# Fitting a helical minibinder to KMT5A

The starting design was a 63-residue minibinder, made of three helices and their connecting loops, placed against the lysine methyltransferase KMT5A. All structures and effects described here came from computational prediction, not from measurement.

Target sequence: IISKELPPKEAQGKTQQNRKLTDFYPVRRSSRKSKAELQSEERKRIDELIESGKEEGMKIDLIDGKGRGVIATKQFSRGDFVVEYHGDLIEITDAKKREALYAQDPSTGCYMYYFQYLSKTYCVDATRETNRLGRLINHSKGGNCQTKLHDIDGVPHLILIASRDIAAGEELLYDYGDRSKASTEAHPWLKH

Starting binder sequence: MSEEERREKMEQFRFYARRAEKGDPDRQHFHFGIVYSYYKILFPDKEISDEELVELVKRLLRE

Modelled complex:
């Protein structure tokens, strides 16, 4: 057991459990990682979060005067992935059919988020009630999240990124005017 | 923006204004946020307060 000091996985790890002093001081912000390598690592992390569908660190709550909203249950740092605006990814033809359907029932909400990607107009339609949380994040001009378009193997995903540090207990919010910019760039009949 | 595009966006603005004013009260804030997003499409260089936008919606729906 004492000789087990060098089980390869335990004694010499440099991961989150590796805590030799040198592992902390000289290499964590190593100049040896290029900007491209850092960007690649972050993209992979975001891809994994999107593909897993994990929406950790937040919960639905009733917000006084707003109805449903989403509250952070952990800290997020500026730049962190928060959640995907998840729904049915559809193209313009299907989106128009759905708009016509939804228009027949004035009480039905309409959670369609239009954007352009690779010269095509898409929509994420999150109108159907699901357990996904991105569709429930409320509007604020001074929000703490911003939307971004994220590509995985040619498939676009709308994601929310923390635009500043977010404390546990804060409501997640983004400026719905961000939708107009994405719609303006991506959707011909919404272009101003 | 083309005249046709502007008319379509104005129709969507009115559609969401009706839902914000007269639709599901638990989703009123949500629909009002969407109304704001269409206001920004229609009037990208203008600022509007929430109170001003509420009054604009009420005036529009009286017409």
């Amino acid at each position: 057991i004492i000789s087990k000091e060098l089980p390869p996985k335990e004694a010499q790890g440099k991961t989150q459990q590796n805590r030799k002093l040198t592992d902390f001081y000289p290499v964590r912000r190593s100049s040896r990682k290029s900007k491209a390598e850092l960007q690649s690592e972050e993209r992979k992390r975001i891809d994994e979060l999107i593909e897993s569908g994990k929406e950790e660190g937040m919960k639905i709550d009733l917000i006084d005067g707003k109805g449903r909203g989403v509250i952070a249950t952990k800290q997020f740092s500026r730049g962190d992935f928060v959640v995907e605006y998840h729904g049915d990814l559809i193209e313009i033809t299907d989106a128009k059919k759905r708009e016509a359907l939804y228009a027949q029932d004035p009480s039905t909400g309409c959670y369609m988020y239009y954007f352009q990607y690779l010269s095509k107009t898409y929509c994420v339609d999150a109108t159907r009630e699901t357990n996904r949380l991105g569709r429930l994040i409320n509007h604020s001009k001074g929000g703490n999240c911003q939307t971004k378009l994220h590509d995985i193997d040619g498939v676009p995903h709308l994601i929310l990124i923390a635009s500043r540090d977010i404390a546990a207990g804060e409501e997640l919010l983004y400026d719905y005017g961000d939708r107009s910019k994405a719609s303006t760039e991506a959707h011909p009949w919404l272009k101003h | 923006m083309s005249e046709e595009e502007r008319r379509e966006k104005m129709e969507q603005f009115r559609f969401y204004a009706r839902r914000a004013e007269k639709g599901d009260p638990d989703r009123q804030h949500f629909h009002f946020g969407i109304v704001y997003s269409y206001y920004k499409i229609l009037f990208p260089d203008k600022e509007i307060s929430d109170e001003e936008l509420v009054e604009l919606v009420k005036r529009l729906l009286r017409e």

The binder's second helix formed the middle of the interface. Its H29 lay against target K66 and N138, its F30, I34 and S37 gathered around target Y176, and its Y36 rested on target H139 and K141. The first helix stretched from target W189 and L190 to the target segment between A103 and C110. In the binder's loops, R27 sat beside target R68 and Y111, and the backbone of I48 formed a hydrogen bond with target K141.

Each trial made one or more replacements in the parent sequence, meaning the best binder up to that point, and was judged against it.

## The central helix and its flanking loops

Trial 1, F30W+S37Q+I48Q, was predicted to be deleterious. In the parent sequence, F30 lay against target Y111 and Y176, S37 also met Y176, and I48 bonded to target K141 through its backbone. The variant could not be placed reliably, so its contacts were unknown. Larger side chains may have crowded target Y176, but no single replacement could be blamed.

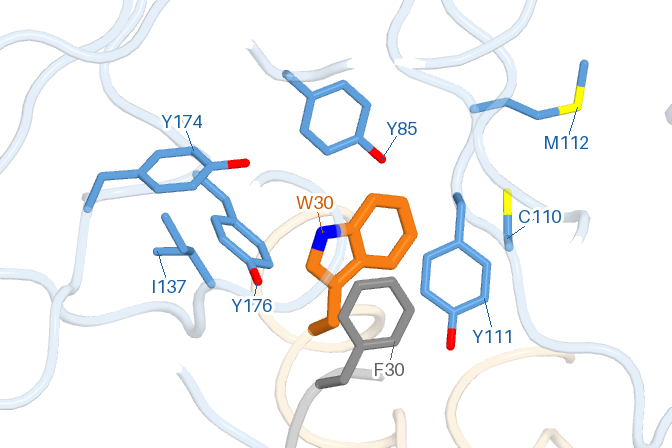
F30W near target Y111, Y174 and Y176, with the old side chain in gray, the new one in orange and target residues in blue. Each close-up shows one of several predicted models, with close polar atoms joined by dashes; a bond that most other predictions lack is treated as absent in the text.

With R27L in trial 2, the modelled interaction got stronger. The binder's arginine had leaned on target Y111 and hydrogen-bonded to it, but had also held a positive charge close to target R68. Leucine only grazed target S107, G109 and Y111, while a salt bridge appeared between binder E8 and target K96. Relief from charge repulsion plausibly outweighed the lost hydrogen bond. R27L was carried forward.

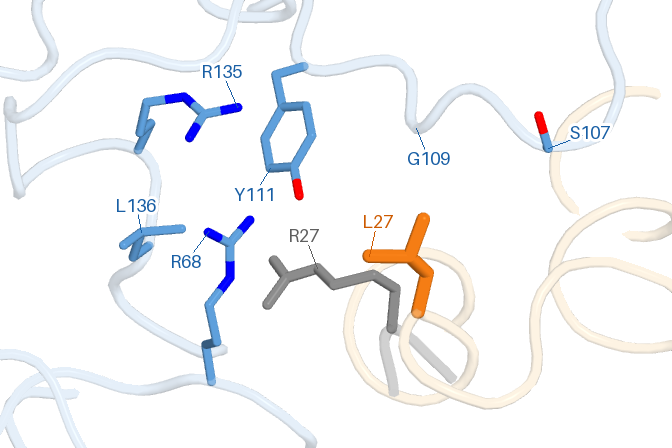
R27L among target R68, S107, G109 and Y111.

Trial 3 combined F15R+A20I+I34M and was predicted to be severely damaging. Binder F15 had rested on target A103 and I34 on target Y176, while A20 had no lasting partner. No dependable arrangement emerged for the variant. A bulky, branched residue at position 20 might have disturbed the binder's own packing, though the contacts did not settle the cause.

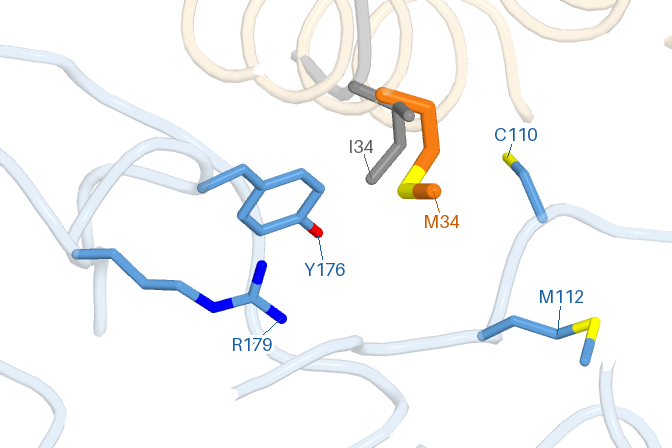
I34M beside target C110, M112, Y176 and R179.

In trial 4, F15R+H29G+E47D was predicted to be highly beneficial, and the variant became the parent sequence. The binder shifted on the target. Where H29 had pressed against target K66 and N138, glycine made a backbone-to-backbone hydrogen bond with K66, and nearby binder D26 paired its backbone with that of target R68. D47 formed a salt bridge with target K141, whereas the longer glutamate had made no regular contact. Position 15 lost its contact with target A103.

Elsewhere, binder M1 reached target L190, and binder Y16 traded packing on target C110 for a hydrogen bond to the backbone of T108. The links from binder E8 and Q12 to target K96 and E99 disappeared. Removing the histidine may have let the backbones approach while aspartate secured the other end of the helix, but these contributions were not separated.

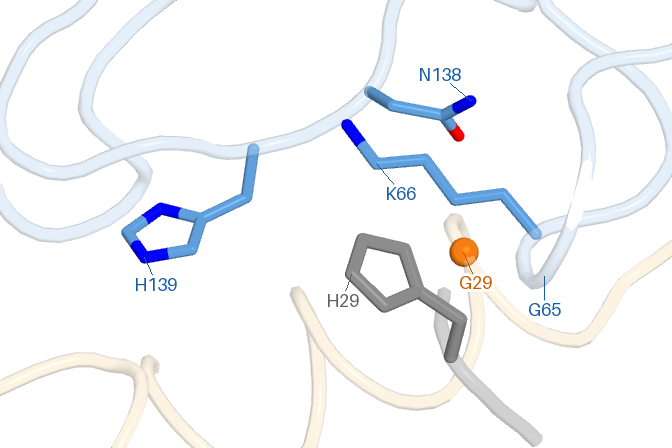
H29G next to target G65, K66, N138 and H139.

Trial 5, F30E+F32T+I34A+Y38M, made the modelled interaction much weaker. Binder F30 had covered target C110 and Y111, F32 had met target H139, I34 had lain against target C110 and Y176, and Y38 had brushed C110. The variant had no trustworthy placement. Shrinking these side chains and adding a charge probably stripped away too much of the helix's nonpolar face.

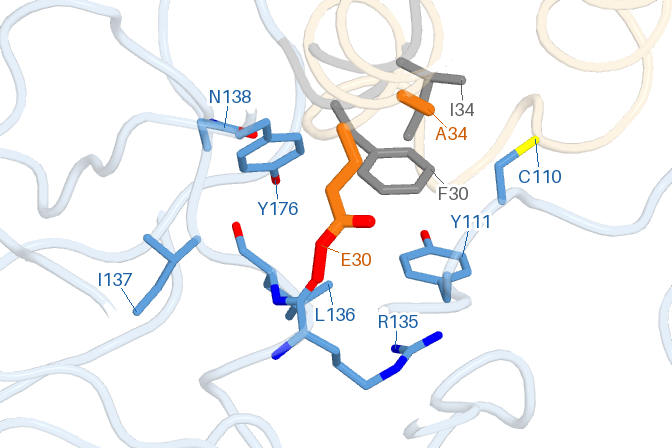
F30E and I34A with target C110, Y111, N138 and Y176.

## The outer helices and the surface around target K141

F13L, in trial 6, was predicted to be neutral and was not kept. Neither phenylalanine nor leucine at this first-helix position touched the target consistently, which fitted the result. Binder D50 gained a hydrogen bond to target S140, while the backbone of binder I48 lost its bond to target K141.

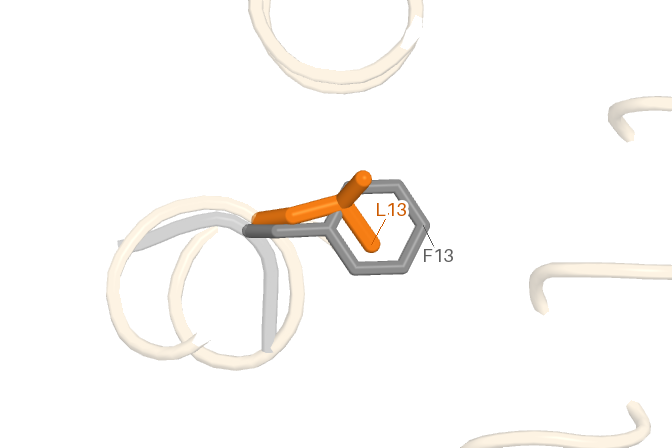
F13L on the binder, with no target residue near enough to be drawn.

Trial 7 introduced G29Q+I34Q+Y36D+D50W, a set predicted to be very harmful. In the parent sequence, Y36 nestled among target H139, K141, Y176 and G177, and D50 on the third helix hydrogen-bonded to H139 and the backbone of K141. The replacements removed that ring and that carboxylate, made position 34 polar, and put a side chain back at position 29 beside target K66. Any of these could have mattered, and the variant gave no reliable structure to distinguish them.

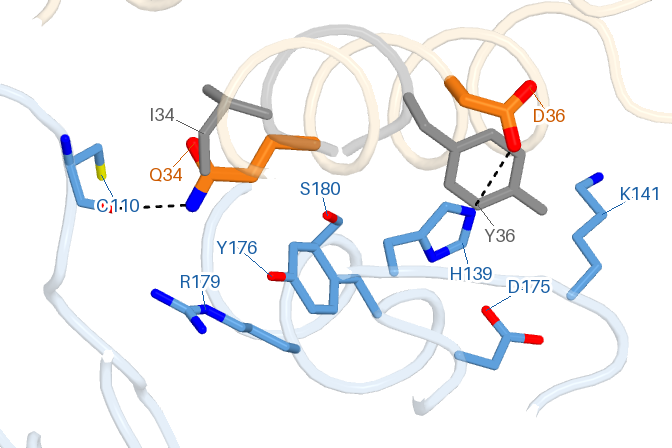
Y36D and I34Q near target C110, H139, K141 and Y176.

The charge reversal E5R in trial 8 was predicted to be tolerated, with essentially no change, so the parent sequence stayed. Glutamate had skimmed target W189 and L190, and arginine settled against L190. Meanwhile, binder M1, Y16 and S37 lost their respective contacts with target L190, T108 and S180. This edge of the interface seemed to have little preference between the two charges.

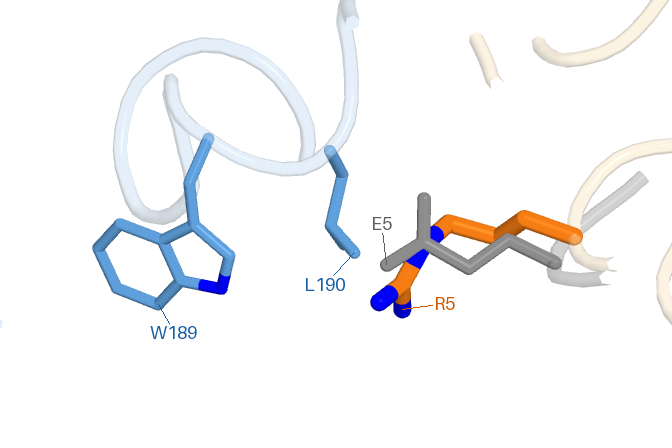
E5R alongside target W189 and L190.

For G29D+S37A+D50K in trial 9, the prediction was strongly deleterious. The backbones of binder G29 and S37 had bonded to target K66 and S180, and D50 had engaged target H139 and K141. The variant's position was uncertain. A lysine at position 50 could have repelled target K141, and aspartate may have fitted poorly where glycine had approached the target backbone.

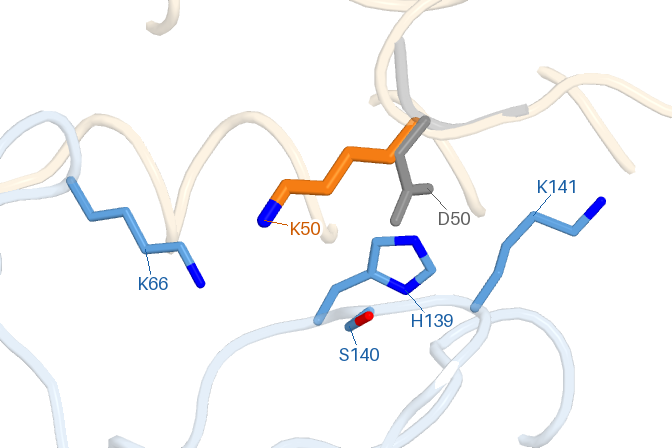
D50K laid onto the parent sequence's pose, near target H139, S140 and K141.

## The backbone pairing at target K66 and R68, and neighboring contacts

Trial 10, D26H+Y36M+D47L, was predicted to be highly damaging. Binder D26 had paired with target R68 through its backbone, Y36 had lain between target H139 and Y176, and D47 had formed the salt bridge to target K141. No credible complex was obtained. Leucine could not supply the charge, nor methionine the flat ring, so both losses were plausible contributors.

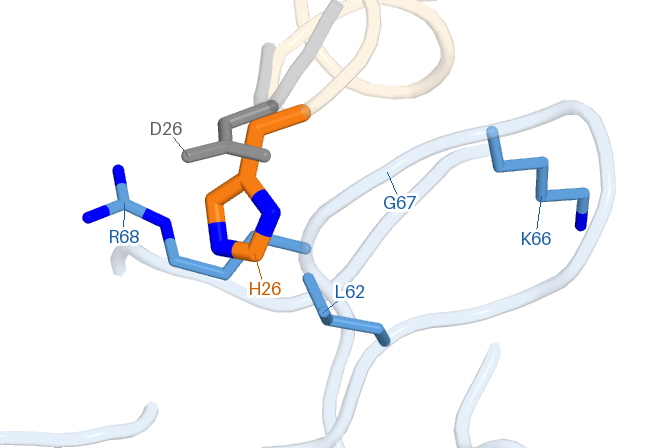
D26H overlaid on the parent sequence's pose, with target K66, G67 and R68.

The modelled interaction became far weaker with L27N+Q28R+G29H+L42V in trial 11. Binder L27 had only grazed target K66 and R68, whereas asparagine hydrogen-bonded to R68. R28 and H29 both kept the backbone pairing with target K66, and the histidine also reached target N138 and H139. Position 42 remained without a lasting partner.

The binder also shifted. Its R19 gained a salt bridge to target E99, but M1 left target L190 and Y16 lost its hydrogen bonds to the backbone of target T108 and C110. The local contacts did not explain the decline, although histidine at position 29 may have favored a poorer overall fit. Added contacts alone were no guide to the predicted outcome.

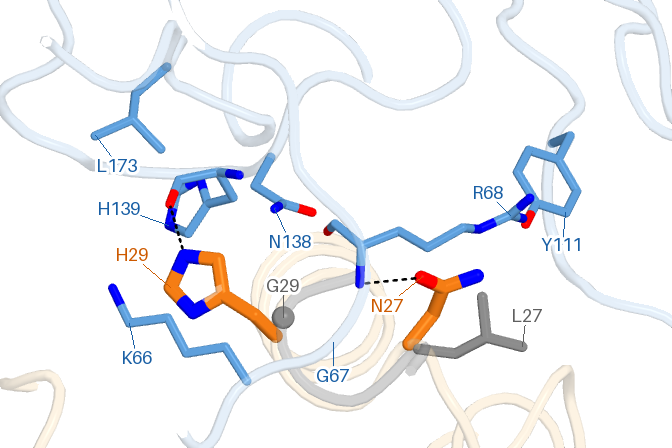
G29H and L27N among target K66, R68, N138 and H139.

In trial 12, R19Q+L27I+D47N+D50L was predicted to be markedly harmful. Binder R19 had hydrogen-bonded to the backbone of target P106, L27 had made only light contact, and both aspartates had engaged target K141. The variant found no convincing position. Removing both negative charges beside that lysine was a reasonable explanation, though it was not tested alone.

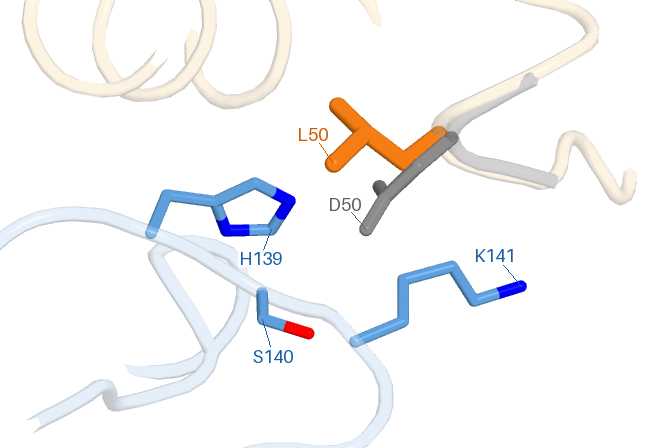
D50L superimposed on the parent sequence's pose, beside target H139, S140 and K141.

Trial 13 brought D26Y+L27Y+Y36H, and the modelled interaction weakened sharply. The parent sequence had placed D26 and L27 beside target R68, with Y36 against target H139 and Y176. The new contacts could not be established. Two bulky rings may have crowded the loop, and the smaller, more polar histidine may have filled the tyrosine's site poorly.

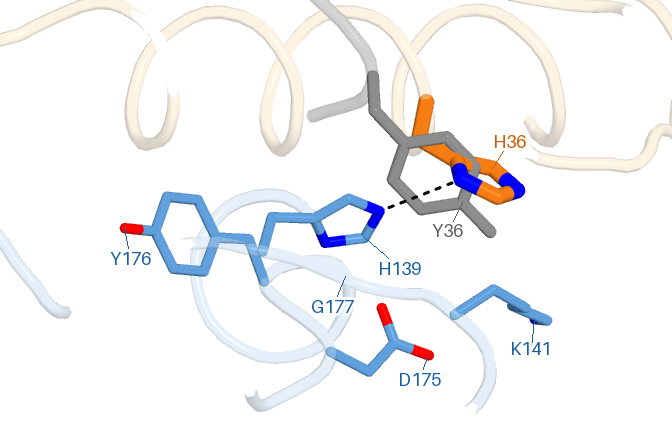
Y36H near target H139, K141, Y176 and G177.

## The helix facing target Y176

Y36W+I41T+D50A, in trial 14, was predicted to be strongly deleterious. Binder I41 had only brushed target S180 and T184, whereas Y36 and D50 had been closely involved with target H139 and K141. The variant could not be positioned with confidence. Alanine lacked aspartate's hydrogen-bonding side chain, and tryptophan, although aromatic, may have been too large for the site.

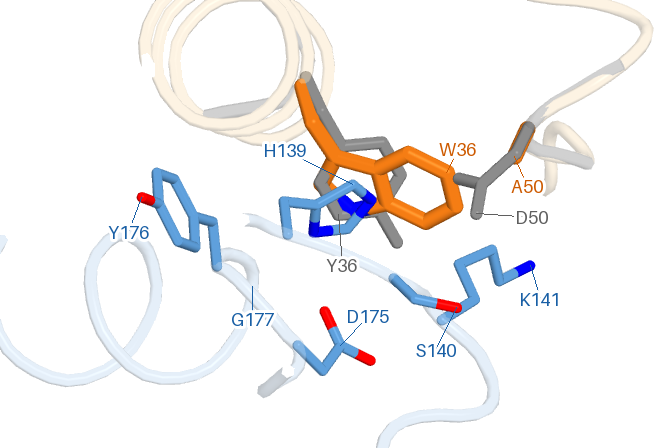
Y36W and D50A laid onto the parent sequence's pose, with target H139, S140, K141 and Y176.

Trial 15, H31N+I34M+V35A+F43Y, was predicted to be advantageous, and all four replacements were kept. Binder I34 had lain against target C110 and Y176, and the longer, more flexible methionine retained Y176 while reaching target R179. Positions 31, 35 and 43 had no persistent target contact before or after. Binder R19 and F30 gained packing against target S107 and G109, while the hydrogen bonds from binder Y16 to target T108 and from binder S37 to target S180 were lost.

Methionine's reach offered the most visible explanation, but the other replacements could have acted through the binder's own packing. I34M had also been part of the damaging set in trial 3, so it did not guarantee a gain.

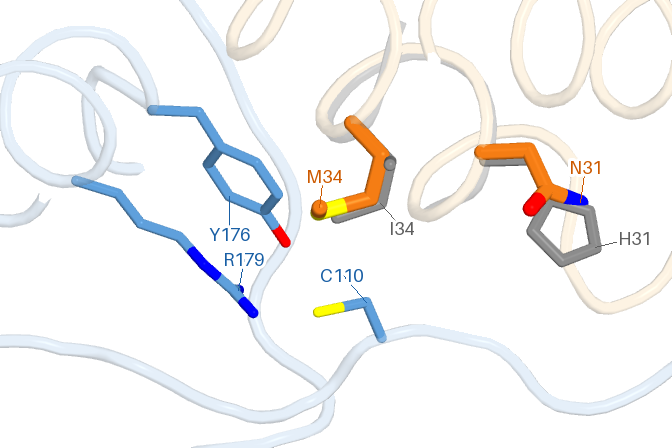
I34M and H31N with target C110, Y176 and R179.

## The interface as a whole

The best design came from trial 15 and carried F15R+R27L+H29G+H31N+I34M+V35A+F43Y+E47D. Its modelled interaction was far stronger than that of the starting design, and its interface was predicted with confidence.

Final binder sequence: MSEEERREKMEQFRRYARRAEKGDPDLQGFNFGMAYSYYKILYPDKDISDEELVELVKRLLRE

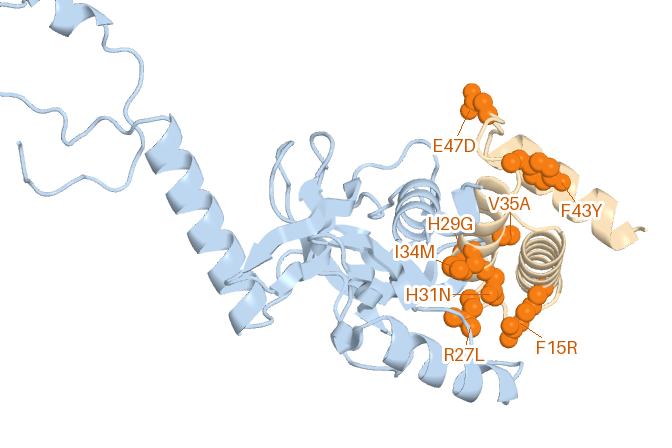
The whole final complex, with the target in pale blue, the binder in pale orange and side chains that differ from the start as orange spheres.

The predictions favored close backbone pairing of binder D26, Q28 and G29 with target K66 and R68. Glycine appeared to suit position 29, and uncharged leucine at position 27 was preferred to arginine, the only benefit traced to a single replacement. Along the central helix, they favored aromatic F30, F32 and Y36 and a nonpolar residue at position 34, together covering target Y111, H139 and Y176. Short acidic side chains at binder positions 47 and 50 complemented target K141 and H139, while binder Y16 and R19 supplied hydrogen bonds to the target backbone between P106 and C110. Binder positions 5 and 13 tolerated the replacements tried.

The predictions argued against positive charge beside target R68 or K141, a side chain at binder position 29, small or polar residues on the nonpolar helix face, and replacing binder Y36 or D50. Most of these cautions came from combined replacements, so they applied more firmly to each patch than to any one residue.